Scientist: The target is a transcriptional repressor from Piscirickettsiaceae: MTELDKRLQQARITCQQQGQRLTPIREKVLRLLLMLDKPVSAYELLEHYKADEQSGTQPMTIYRALNFLESQSLIHRLASTRQYVACHHIHNEPHSELTQFLMCDHCGSIEETPLAGSLWSAIQHNAEQTHFHIDQPSLEIHGTCQKCQTAI

The starting minibinder is: SPLTDAERYAIADRLAAVAPGLPEEIGQDVAEAVSNMRRILRRGGLADPLEVRLYSAQMLRYERRYVLQ

In silico complex, binder last:
């Protein structure tokens, strides 16, 4: 069983546990994001989807699938770029850890990691000092990856 | 004239009120669209303008069909 097949099987189970179904369209969108293994816009994803299926797919079909997959924590939307990436780390406790995205502005590479609990606690403590409640903890950190640093 | 975010929220609220009384599959589709519209609106200036327009059009079609009929 390939790593891609394992990820898709886990996604089906996750959806079923929430009383939802990973329909063929939703699964194909998730499969494409897993195969591309880089951030893509909804437009780029639509182009890949059409190349694999047939013409006639509407942009709304892609957005509905993306919104479903995001609601299931199977993909992430990168707000700074309006791009989507498949989640490579399975977390059943999204509120217990803050997800960090290290984004290279030169090549577009992304590293997704959970932040250590001590760092998360410090961020929460800092927010509490101003009476700010954190609802959606996510970090998008822009920089330069090791490859692009050596290319300078 | 284009819808304001307040008008979009108001349409979403009216649709949410009627969705439980609709046939199950239709009610689920309407409820999903409402949830997605609210998620998109929370993005503010970081929202994708095409996505906002597409969901706004869908919400207006649902309102015409299920609220105003």

Where do they meet?

Colleague: The binder's second and third helices and their connecting loop cover a largely helical site, including target M60, Y63, R64 and N67, with R77 and R82 on nearby strands. All structures and effects here come from computational prediction, not measurement.

Scientist: Does L46Y make a better or a worse binder?

Colleague: A far worse one, by prediction. The backbone of binder L46, in the loop, hydrogen-bonds to target R77 and R82. The variant cannot be placed reliably, so I can only suggest that the larger ring disturbs the loop.

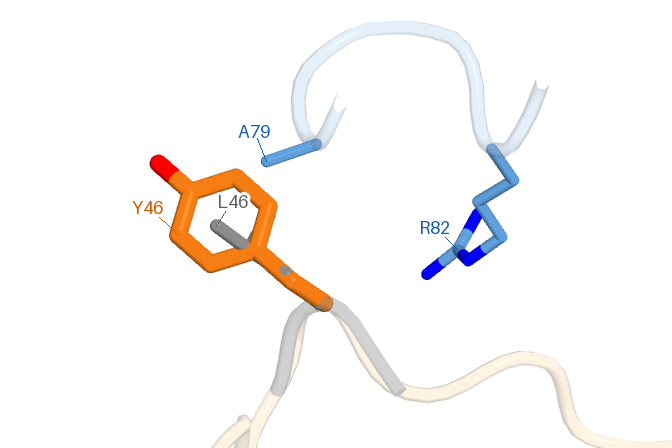
L46Y near target A79 and R82, with the old side chain gray, the new one orange and target residues blue. Dashes in these pictures mark polar contacts in a single prediction; the discussion ignores those that don't recur across predictions.

Scientist: Is R39H a gain, a loss or neutral?

Colleague: A predicted loss. Binder R39, in the second helix, rests against target S71, whereas histidine hydrogen-bonds to E70. That bond may not compensate for losing arginine's reach and charge.

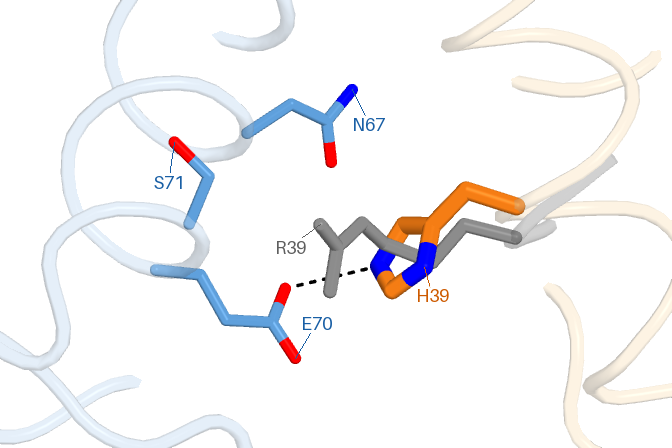
R39H with target N67, E70 and S71.

Scientist: Does N36Q strengthen or weaken the complex?

Colleague: It is predicted to weaken it. Binder N36, also in the second helix, touches target N67, and the longer glutamine hydrogen-bonds to it. Binder L54 gains contact with target P59, but E32 loses its salt bridge to target R26, and R39 leaves S71. The extra length may shift the helix.

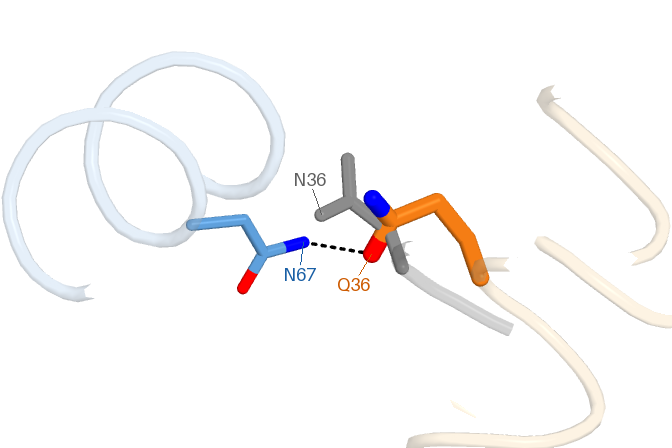
N36Q with target N67.

Scientist: Is the L50E variant tighter or looser?

Colleague: Tighter, as modelled, so it becomes the incumbent. Binder L50, in the third helix, lies against target Y63. Glutamate instead meets target Y43 and hydrogen-bonds to it, which leucine's side chain cannot do. Binder D48 also gains contact with target R82. Together these apparently outweigh losing the R39 contact with S71 and the L46 backbone bond to R82.

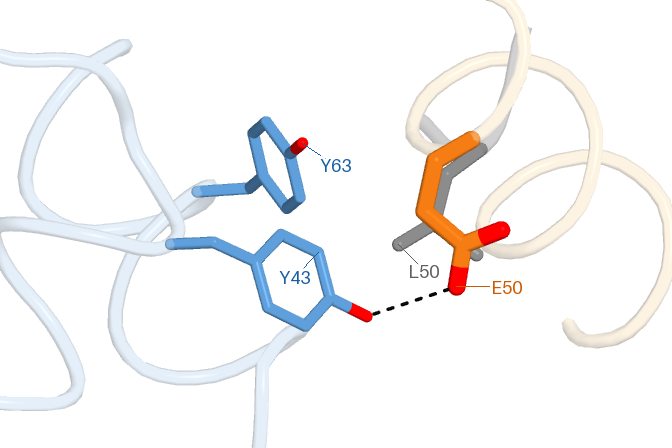
L50E with target Y43 and Y63.

Scientist: Does Q58M undermine what the incumbent does well?

Colleague: Yes, severely, in the prediction. Binder Q58, in the third helix, touches target M60. Methionine seems a natural partner there, yet no dependable complex emerges. The contacts don't explain why.

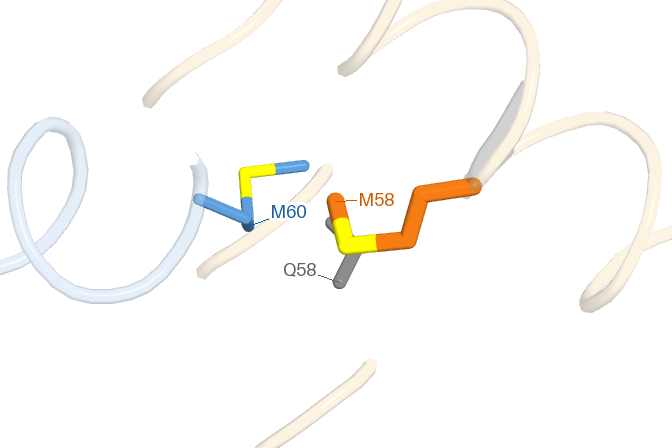
Q58M laid onto the earlier design's pose, with target M60.

Scientist: Does L54I improve binding?

Colleague: No, predicted binding is much worse. Binder L54 sits against target Y63, and the variant's placement is uncertain. Isoleucine is equally hydrophobic but branches nearer the backbone, which may suit both the helix and this surface less well.

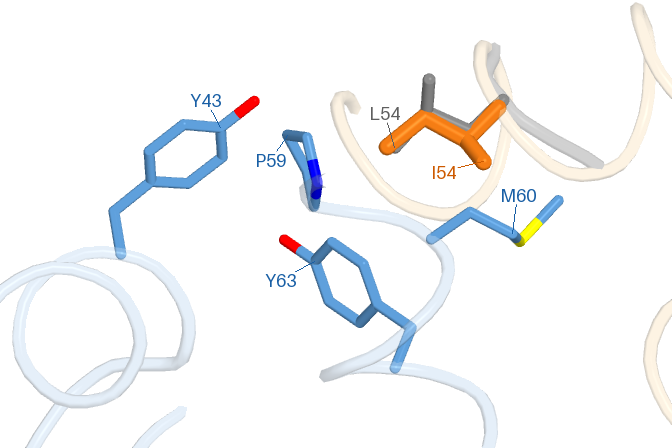
L54I laid onto the earlier design's pose, with target Y43, P59, M60 and Y63.

Scientist: Is the binder better or worse with G45S?

Colleague: Neither; it is predicted to stay comparable, and the incumbent stands. Glycine and serine at this loop position both just graze target R82. Binder R39 regains target S71, without evident benefit.

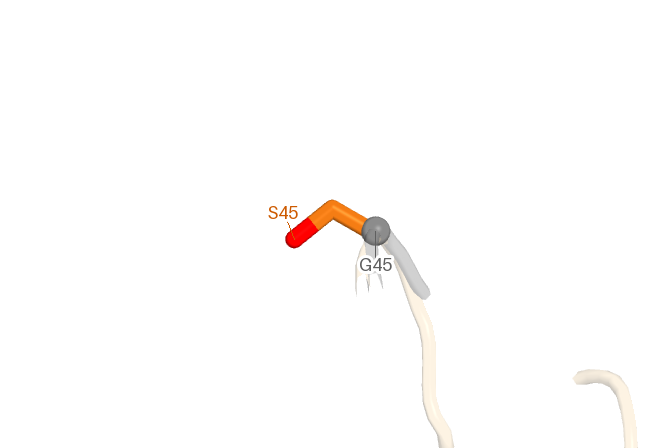
G45S, with no target residue close enough to be drawn.

Scientist: How would you label D48R?

Colleague: A large predicted loss. Binder D48, in the loop, hydrogen-bonds to target Y63 and nestles against it and R82. Arginine gives no trustworthy arrangement. Plausibly, a long positive side chain is unwelcome near target R77 and R82.

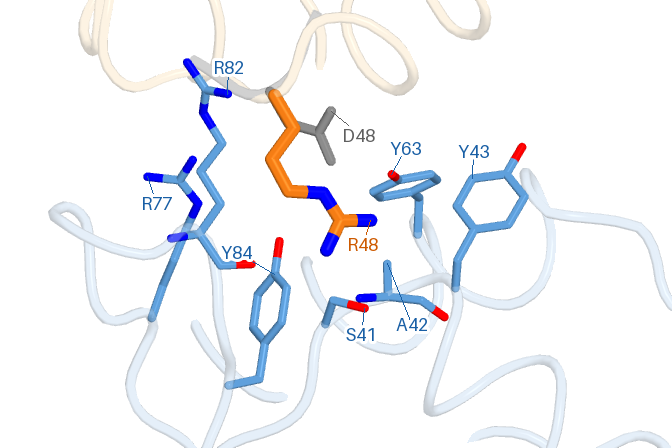
D48R laid onto the earlier design's pose, with target residues including Y63, R77 and R82.

Scientist: What does N36L do to the strength of the complex?

Colleague: The prediction is that it weakens it. Leucine still touches target N67, and the L46 backbone bond to R82 returns, but binder Y55 loses its hydrogen bond to N67. A nonpolar group may disturb this polar cluster.

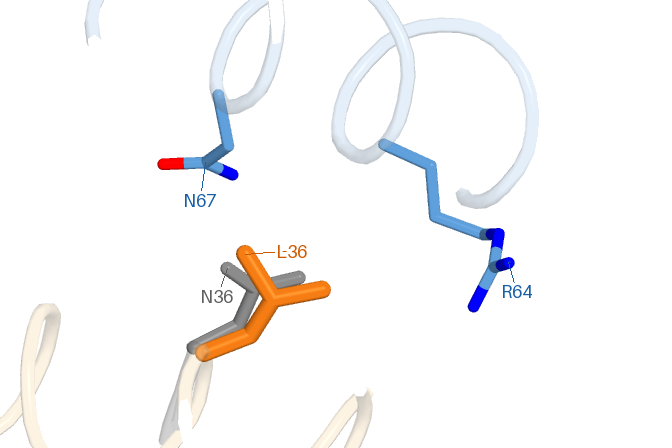
N36L with target R64 and N67.

Scientist: Against the incumbent, is D48Q tighter or looser?

Colleague: Much looser, by prediction, with no reliable fit to replace aspartate's contacts with target Y63 and R82. Glutamine is neutral, so repulsion alone cannot explain this position. Aspartate's short length, its negative charge or both probably matter.

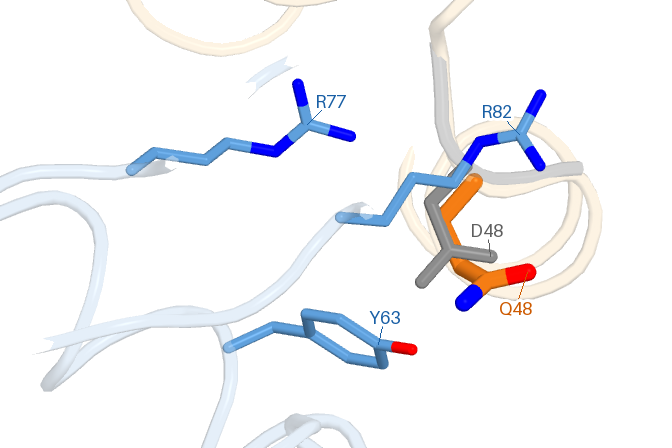
D48Q with target Y63, R77 and R82.

Scientist: Does E51I undermine the incumbent?

Colleague: Yes, predicted binding falls sharply. Binder E51, in the third helix, lies along target Y63 and hydrogen-bonds to N67. Isoleucine's side chain cannot make that bond, which may be why the complex is left unresolved.

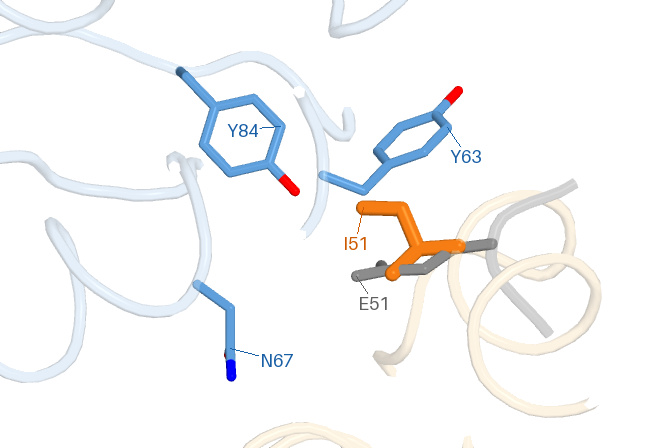
E51I with target Y63, N67 and Y84.

Scientist: Does E51D improve binding?

Colleague: No, it is predicted to be far worse, again without a credible placement. Aspartate keeps the charge but is a carbon shorter. I infer that the position needs both reach and a polar tip to span target Y63 and meet N67.

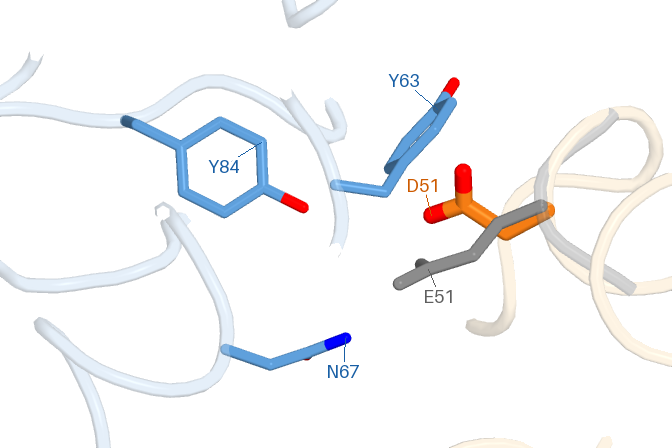
E51D laid onto the earlier design's pose, with target Y63, N67 and Y84.

Scientist: Does D48K give a better or a worse binder?

Colleague: A far worse one, as computed, with no settled binding geometry. Like arginine and glutamine, lysine is longer than aspartate and lacks its negative charge, so it probably cannot reproduce the fit against target Y63 and R82.

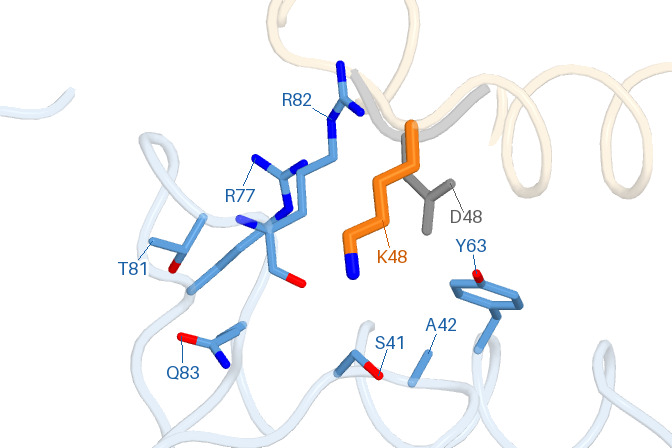
D48K laid onto the earlier design's pose, with target residues including Y63, R77 and R82.

Scientist: Gain, loss or neutral for Y55V?

Colleague: A large predicted loss. Binder Y55, in the third helix, contacts target M60 and hydrogen-bonds to N67. Valine keeps only the M60 contact, and binder E50 also loses its hold on target Y43. The tyrosine may therefore help seat the whole helix.

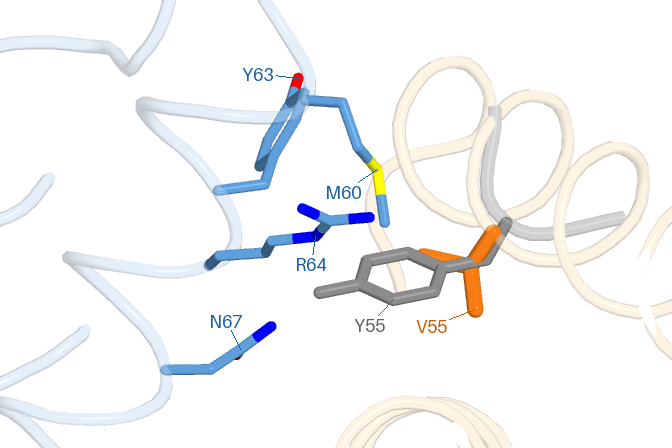
Y55V with target M60, Y63, R64 and N67.

Scientist: Does N36D strengthen or weaken the complex?

Colleague: It strengthens it in the prediction, and joins L50E in the incumbent. Aspartate keeps asparagine's size and its contact with target N67, while adding a salt bridge to target R64. Binder D29 and E32 now form salt bridges with R64 too, and D29 adds a hydrogen bond involving the backbone. The new charge seems to draw that arginine into an acidic patch.

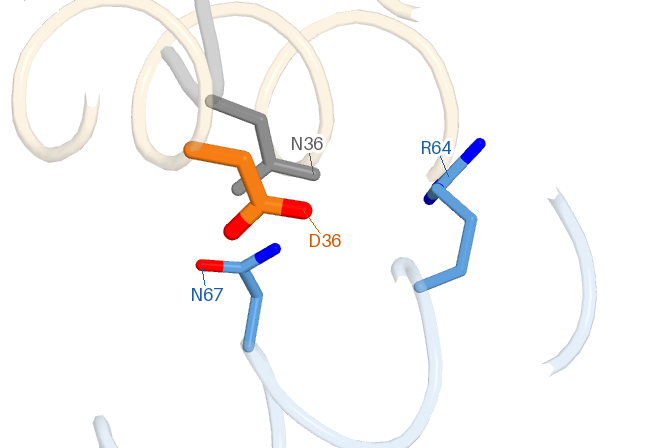
N36D with target R64 and N67.

Scientist: Is D36T tighter or looser than that incumbent?

Colleague: Looser, as modelled. Threonine still touches target N67 but cannot form the salt bridge to R64. Binder D29 also loses R64, and E32 loses target R26. Backbone bonds gained from binder G45 and L46 to target R82 apparently don't compensate. A small polar side chain without the charge seems insufficient.

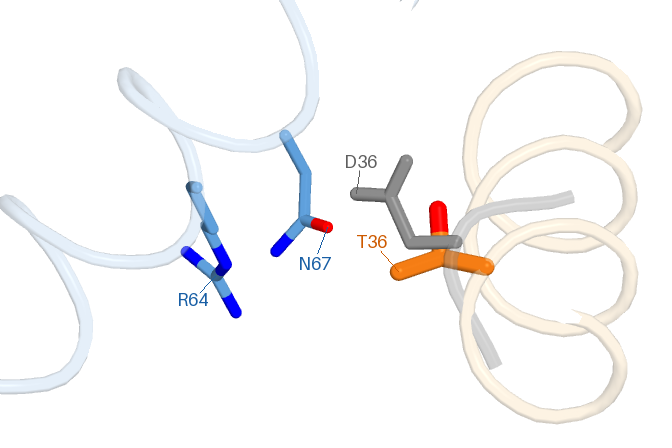
D36T with target R64 and N67.

Scientist: Which design is best overall?

Colleague: L50E+N36D, which has a confidently modelled interface and is predicted to bind far better than the start: SPLTDAERYAIADRLAAVAPGLPEEIGQDVAEAVSDMRRILRRGGLADPEEVRLYSAQMLRYERRYVLQ

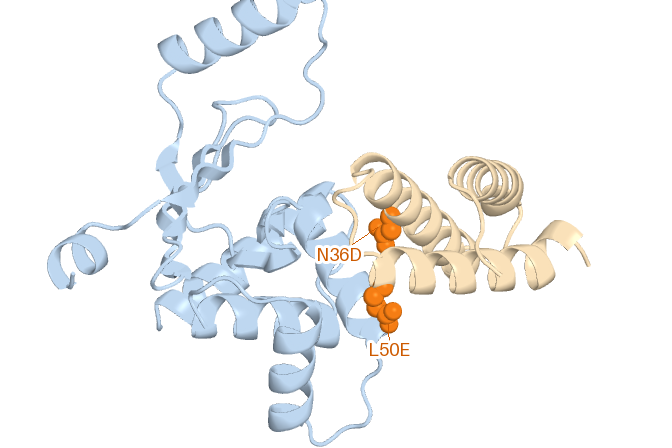
The final complex, with the target pale blue, the binder pale orange and the substituted side chains, D36 and E50, as orange spheres.

Scientist: So what does this target want from a binder?

Colleague: The predictions favor acidic side chains of the appropriate length. A short one at binder position 36 joins D29 and E32 around target R64, and a glutamate at 50 reaches target Y43. Around target Y63 and N67, they favor keeping the short D48, the longer E51, the leucine shape of L54 and the hydroxyl-bearing ring of Y55. Binder Q58 is best left against target M60, R39 against S71, and L46 in the loop by R77. Binder R43 also forms a salt bridge with target E70, though no trial tests its importance, while position 45 tolerates serine.

They disfavor longer neutral or positive residues at 48, tyrosine at 46, and hydrophobic replacements at 36, 51, 55 or 58. Even conservative swaps at 51 and 54 are predicted to be very costly, so aim to match length and shape as well as chemistry.